# Mutational analysis of a minibinder against a putative pterin-4-alpha-carbinolamine dehydratase

The target is a putative pterin-4-alpha-carbinolamine dehydratase.

Target sequence: MTEKLTDPAQNADLAPLLKNGWELSDGQDAITKSFKFDDFVGAFGWMAKAAIHAEKMDHHPEWSNVYNTVTVTLTTHDVDGLSPLDVQLAGKMDAL

Starting binder sequence: DELEELLIRYFRILVEVQARARRSTRLIIEFPGGPHKFSREFLEELRRILEEAKARYPGELEAEMEYDEESGYWRVEIIKHRRR

In silico complex, binder last:
Amino acid sequence: MTEKLTDPAQNADLAPLLKNGWELSDGQDAITKSFKFDDFVGAFGWMAKAAIHAEKMDHHPEWSNVYNTVTVTLTTHDVDGLSPLDVQLAGKMDAL
Amino acid sequence: DELEELLIRYFRILVEVQARARRSTRLIIEFPGGPHKFSREFLEELRRILEEAKARYPGELEAEMEYDEESGYWRVEIIKHRRR
Repeated sequence: MTEKLTDPAQNADLAPLLKNGWELSDGQDAITKSFKFDDFVGAFGWMAKAAIHAEKMDHHPEWSNVYNTVTVTLTTHDVDGLSPLDVQLAGKMDAL
Repeated sequence: DELEELLIRYFRILVEVQARARRSTRLIIEFPGGPHKFSREFLEELRRILEEAKARYPGELEAEMEYDEESGYWRVEIIKHRRR
């Protein structure tokens, strides 16, 4: 179902995310963004909401939280790179 | 404490979503422990939630919750392994 994005640096669907703070990895196989909140409660609540989206999509991030900061990396292991699922989940996360 | 109860509800959601993931995935949560930041009851409940999840997903879920004396932070690490 999901297919690997070719040439992610030039991809039209990915471009808005890159302009909104997501960073493409050197190997073009992942995108990463840090989200900052006022405190731990805000970060934790945001993560819970994001996790619900990930569950519905059956597509999960690699992520970590340190106090008020959540660092998210999205990649699609099945294609050894990026897929539309990464773009979709990143968009959901930006909209929260 | 109402704040701690809210955090516990969020933690339950995060753990359950992690445990039900169908692919290998990792979640790390670090928060300050410092002198008396959170009640003993809160910390014990987080630990209980992790142990219950591990029991429900034997061999699929690794979870640890430890206090790092050097940094002063609690670290929770939850790893879901792909089913065979």

All structures and outcomes described here are computed, and none is measured experimentally.

## Round 1: L7->F and L14->I

In the binder's first helix, L7 packs against target F40, V41 and F44, and L14 against target F44, M47, A48 and W63. Predicted binding is much weaker with both mutations, so the starting design remains the current lead. F7 loses target V41 and I14 loses W63, although binder Q18 gains hydrogen bonds to target P61 and W63. Either change of shape could spoil the hydrophobic fit.

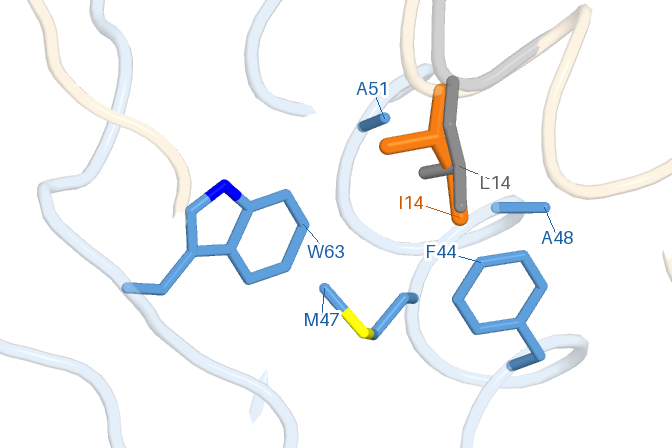
L14->I beside target F44, M47, A48, A51 and W63, with the old side chain gray, the new one orange and target residues blue. These views use one predicted model apiece and draw its polar contacts as dashes; the text goes by what most predictions agree on, which may be fewer bonds.

## Round 2: L27->F and I28->V

In the binder's first strand, L27 rests on target W63, while I28 touches target S64 and pairs its backbone with W63 and N65. The calculation strongly disfavors the variant, which is dropped. F27 adds contact with target M47, but V28 lacks the backbone bond to W63, suggesting disturbed strand pairing.

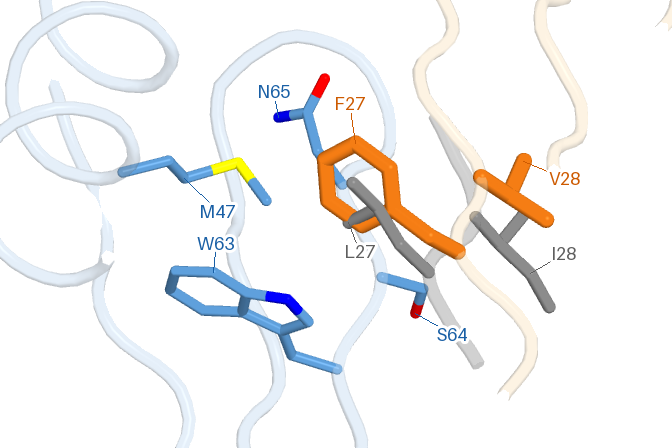
L27->F and I28->V with target M47, W63, S64 and N65.

## Round 3: V17->I and R23->G

Binder V17, in the helix, contacts target A51 and E55, and loop residue R23 forms a salt bridge with target D78. The variant is a poorer predicted binder and is set aside. I17 trades target E55 for I52, and G23 makes no lasting contact. Shifted packing or a more flexible loop may be responsible.

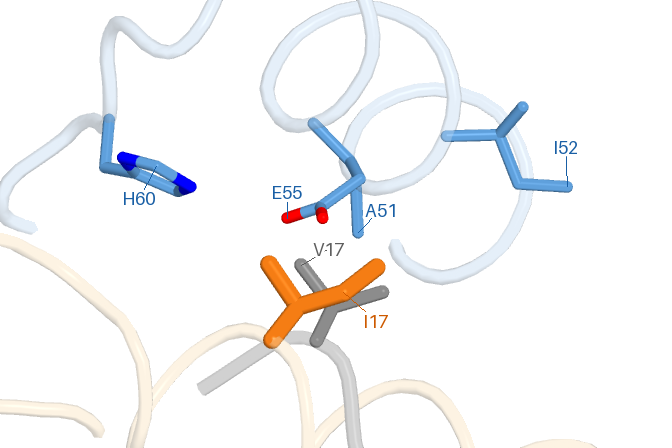
V17->I with target A51, I52, E55 and H60.

## Round 4: L7->I and R23->N

Binder L7 lies on target F40, V41 and F44, and R23 pairs with target D78. This variant is expected to be a stronger binder and becomes the current lead. I7 keeps the same hydrophobic partners, binder L6 gains contact with target V41, and N23 only grazes D78. The salt bridge thus appears dispensable, though neither mutation can be credited alone.

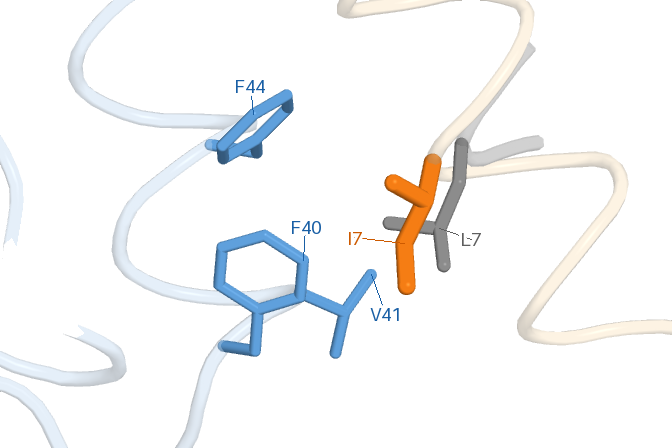
L7->I with target F40, V41 and F44.

## Round 5: N23->D and T25->N

Binder N23 lies at the edge of target D78, and T25, in the first strand, hydrogen-bonds to the backbone of target P61. Predicted binding is weaker, and the current lead stands. D23 gains a hydrogen bond to target H60, but N25 loses the bond to P61, and binder L6, I13 and F38 lose their packing. The new bond apparently cannot offset these losses.

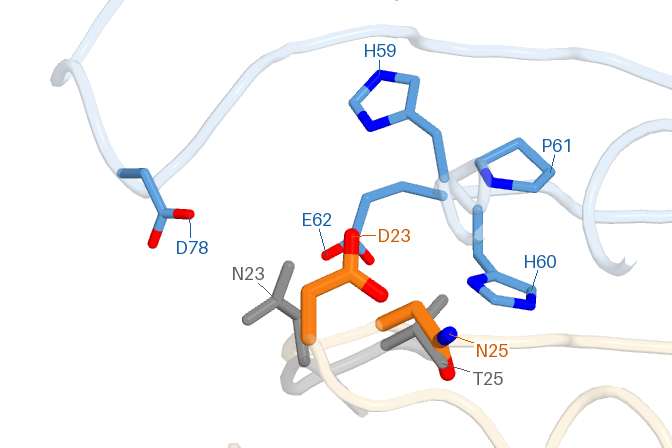
N23->D and T25->N with target H59, H60, P61, E62 and D78.

## Round 6: R22->Q and L27->Y

Binder loop residue R22 forms a salt bridge with target D58, and strand residue L27 packs on target W63. The result is a far poorer predicted binder and is discarded. No reliable binding mode emerges, so contacts cannot explain it. Lost charge may matter, as may bulk at position 27, where both aromatic substitutions accompany large setbacks.

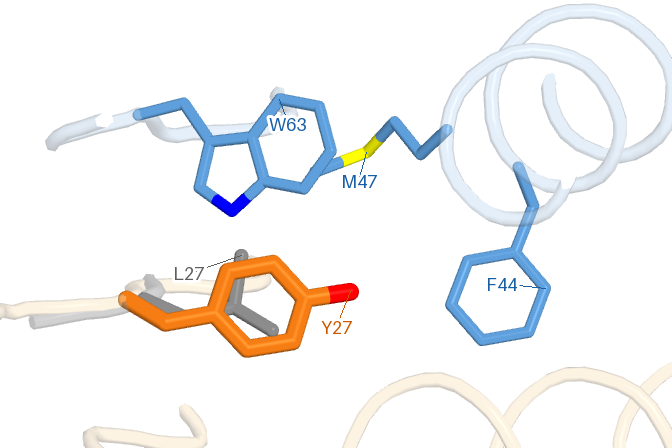
L27->Y with target F44, M47 and W63.

## Round 7: Y10->F and F11->V

In the binder's helix, Y10 covers target F44, G45 and A48, and F11 also meets F44. The pair is strongly disfavored by the calculation and is not kept. The binder cannot be placed with confidence. Shrinking F11 plausibly uncovers target F44, but the loss of the Y10 hydroxyl may also contribute.

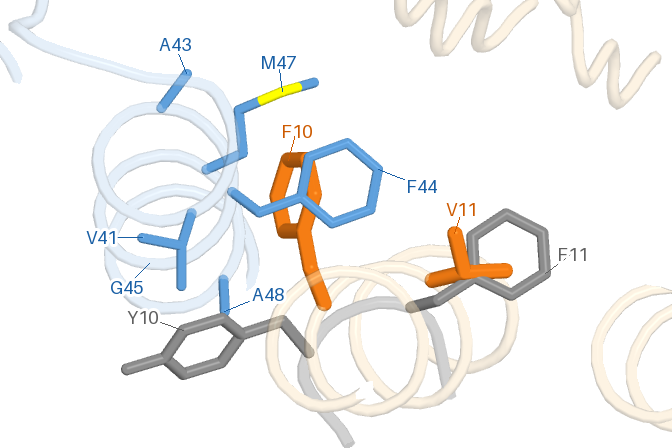
Y10->F and F11->V, laid onto the earlier design's pose, with target V41, A43, F44, G45, M47 and A48.

## Round 8: R20->H and S24->T

Binder helix residue R20 forms a salt bridge with target E55, while loop residue S24 brushes target E62 and H77. Predicted binding is essentially unchanged, and the current lead is retained. H20 hydrogen-bonds to E55, and T24 remains peripheral. A hydrogen bond may therefore substitute for the salt bridge.

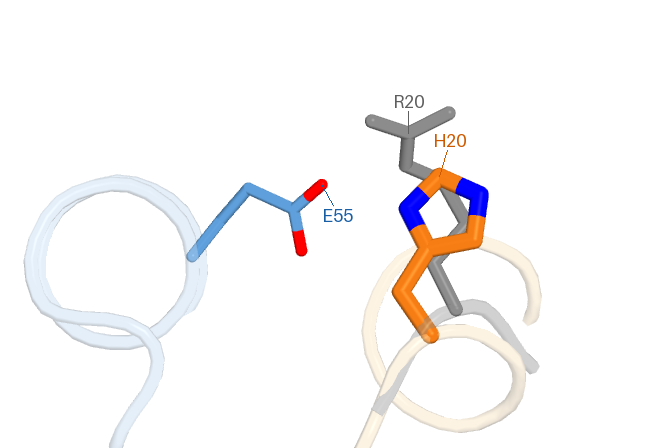
R20->H with target E55.

## Round 9: R20->Y and Y73->V

Binder R20 pairs with target E55, and Y73, in the binder's third strand, scarcely reaches target V66. The variant is expected to be a much weaker binder and is dropped. With no dependable model of the complex, the cause is uncertain. Tyrosine may suit E55 poorly, or the smaller V73 may undermine the binder's own fold.

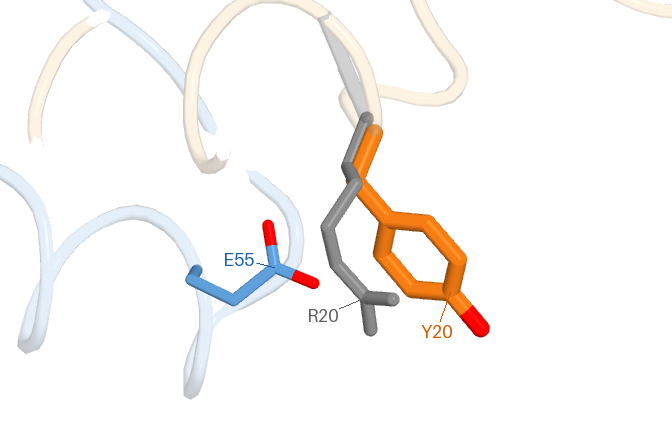
R20->Y with target E55.

## Round 10: R20->E and R22->K

Binder R20 and R22 form salt bridges with target E55 and D58, respectively. The calculation disfavors these mutations, leaving the current lead in place. K22 preserves the bridge to D58, whereas E20 puts a negative charge beside E55. Repulsion is the likelier explanation.

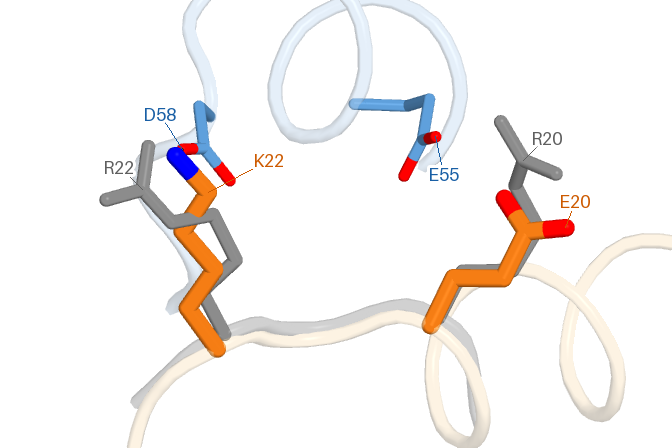
R20->E and R22->K with target E55 and D58.

## Round 11: I7->L and S24->F

Binder I7 contacts target F40, V41 and F44, and S24 lightly touches target E62 and H77. The variant is a better predicted binder and becomes the current lead. The restored L7 keeps the same partners, while F24 now packs against E62 and H77. The ring probably supplies surface that serine could not, although its effect is not isolated.

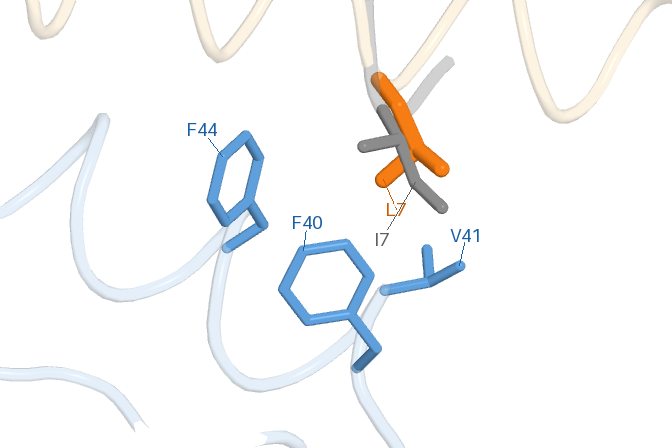
I7->L with target F40, V41 and F44.

## Round 12: L3->V, L6->T, N23->E and H36->G

In the binder's helix, L3 packs on target V41 and L6 skims it. In its loops, N23 now hydrogen-bonds to target D78, and H36 has no persistent partner. Predicted binding is stronger, and all four mutations are carried forward. V3 and T6 only graze target V41, E23 just reaches target H59, and G36 makes no stable contact. These contacts do not explain the gain.

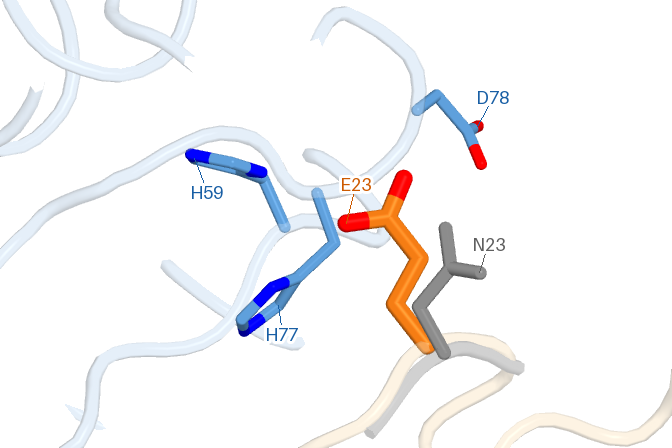
N23->E with target H59, H77 and D78.

## Round 13: L7->F and R26->Y

Binder L7 sits on target F40, V41 and F44, and strand residue R26 pairs its backbone with target W63. This far poorer predicted binder is not retained. Y26 keeps that pairing and adds packing on target E62 and W63, but binder E30 loses its backbone bond to target Y67. F7 loses target V41, as in round 1, which suggests that a ring fits this site badly.

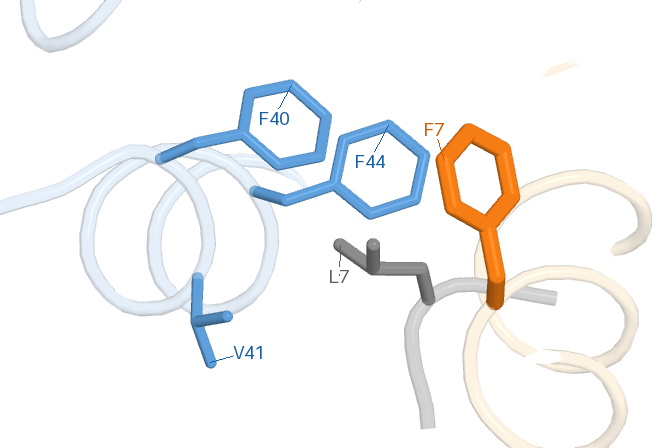
L7->F with target F40, V41 and F44.

## Round 14: Y10->M, L14->F, R20->N and F31->Y

Binder Y10 and L14 together cover target F44, G45, M47, A48 and W63. Binder R20 pairs with target E55, and strand residue F31 meets target F40. The set is heavily disfavored by the calculation and is discarded. M10 loses target A48, F14 trades W63 for F44 and A51, N20 disengages, and Y31 adds Y67. Rearranged packing and the missing salt bridge are both plausible causes.

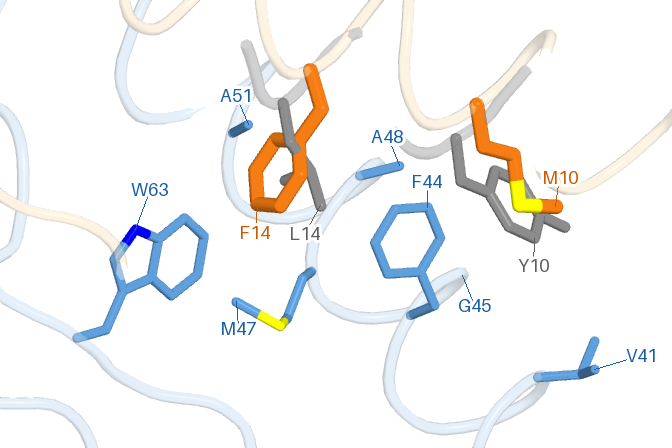
Y10->M and L14->F with target V41, F44, G45, M47, A48, A51 and W63.

## Round 15: L14->I and R82->H

Binder L14 contacts target M47, A48 and W63, and R82, near the binder's C-terminus, forms a salt bridge with target D78. The calculation favors this variant, making it the current lead. I14 loses W63 and H82 loses the bridge, while binder E23 gains packing on target H60, perhaps reflecting a better-seated loop. Since I14 is tolerated here, F7 becomes the likelier cause of the setback in round 1.

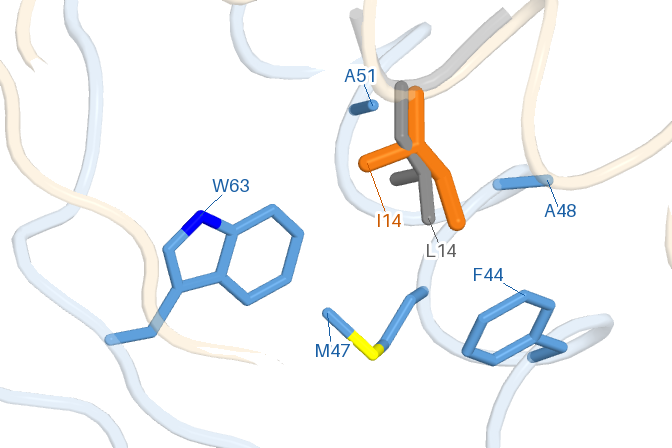
L14->I with target F44, M47, A48, A51 and W63.

## Round 16: I13->A, R20->A, A21->Q and R84->M

Binder helix residues I13 and R20 engage target A48 and E55, respectively. Loop residue A21 rests against target H60, and terminal R84 has no regular partner. Predicted binding is much weaker, so the current lead stands. No credible complex is obtained. The alanines would remove packing and charge, and glutamine might crowd H60, but these effects cannot be separated.

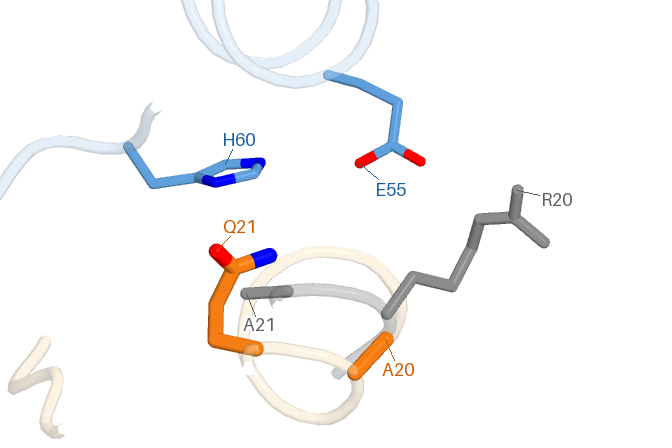
R20->A and A21->Q with target E55 and H60.

## Round 17: E23->Q and E30->L

Binder E23 packs on target H59 and H60 and hydrogen-bonds to H60. Strand residue E30 touches target V66 and pairs its backbone with N65 and Y67. The calculation finds little difference, and neither mutation is adopted. Q23 keeps the packing and the bond to the H60 backbone, and L30 preserves the pairing. Neither negative charge seems essential.

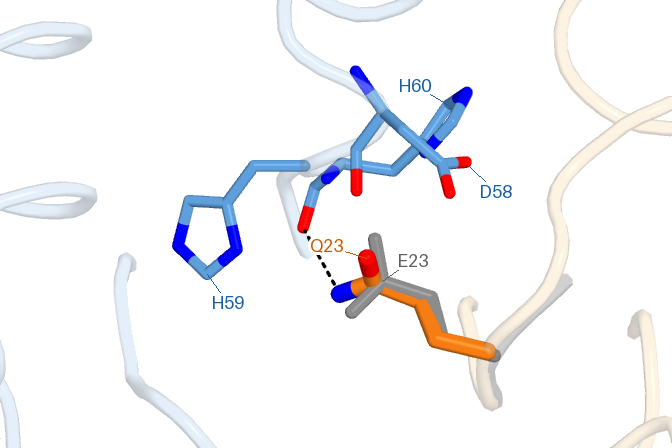
E23->Q with target D58, H59 and H60.

## Round 18: F24->E and R26->M

Binder F24 packs against target E62 and H77, and R26 pairs its backbone with target W63. The variant is expected to be a weaker binder and is set aside. M26 maintains the pairing, but E24 has no lasting contact, and binder Q18 loses a hydrogen bond to W63. Together with round 11, this suggests that the ring at position 24 is useful.

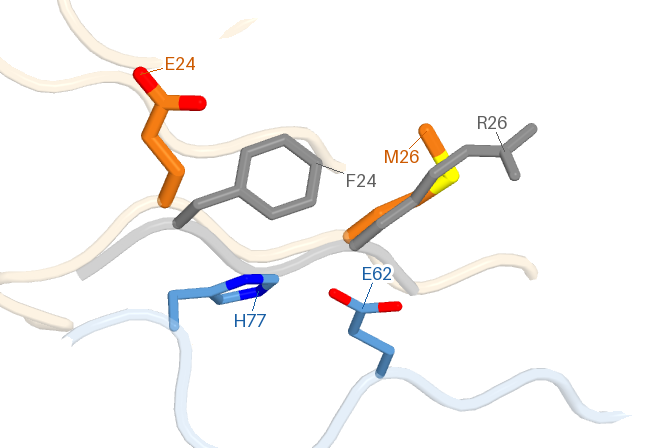
F24->E and R26->M with target E62 and H77.

## Round 19: I29->L and F31->L

In the binder's first strand, I29 contacts target F40, F44 and N65, and F31 also meets F40. Predicted binding is far weaker, and the current lead is kept. L29 trades target F40 for M47, L31 still touches F40, and binder E30 loses its backbone bond to target Y67. Both leucines have a lower strand propensity than the residues they replace, which may loosen the pairing.

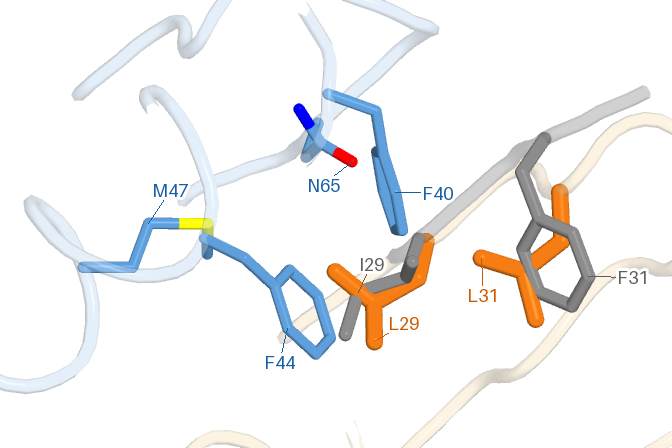
I29->L and F31->L with target F40, F44, M47 and N65.

## The resulting design and the target's preferences

The best design is that of round 15, a far better predicted binder than the start, with a confidently modelled interface. Its net mutations are L3->V, L6->T, L14->I, R23->E, S24->F, H36->G and R82->H.

Final binder sequence: DEVEETLIRYFRIIVEVQARAREFTRLIIEFPGGPGKFSREFLEELRRILEEAKARYPGELEAEMEYDEESGYWRVEIIKHHRR

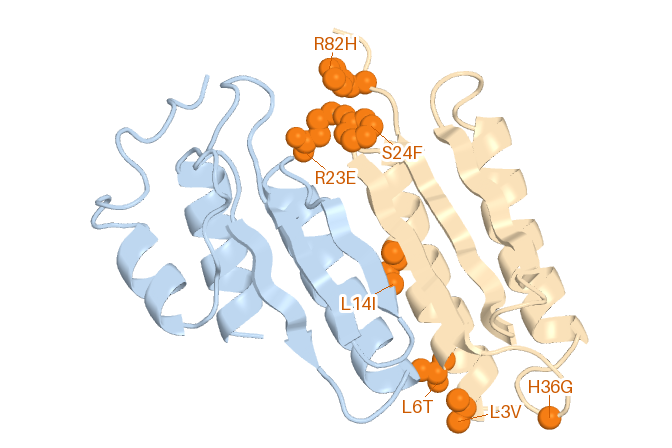
The whole final complex, with the target pale blue, the binder pale orange and side chains that differ from the start as orange spheres.

The predictions favor close hydrophobic coverage of the target helix from F40 to A51. On the binder, this means leucine or isoleucine at positions 7 and 14, aromatic Y10 and F11, and aliphatic I13 and V17. Binder L27, I29 and F31 complete the packing, while the backbone of positions 26, 28 and 30 pairs with target W63, N65 and Y67.

Around this core, the calculation favors a positive charge or hydrogen-bond donor at binder position 20 for target E55, and a basic residue at 22 for target D58. Glutamate or glutamine at 23 suits target H60, and phenylalanine at 24 suits target E62 and H77. Salt bridges to target D78 appear unnecessary.

Because mutations always come in combination, each assignment remains an inference. With that caution, the predictions argue against aromatic residues at binder positions 7 and 27, acidic residues at 20 and 24, and changes that disturb the strand pairing.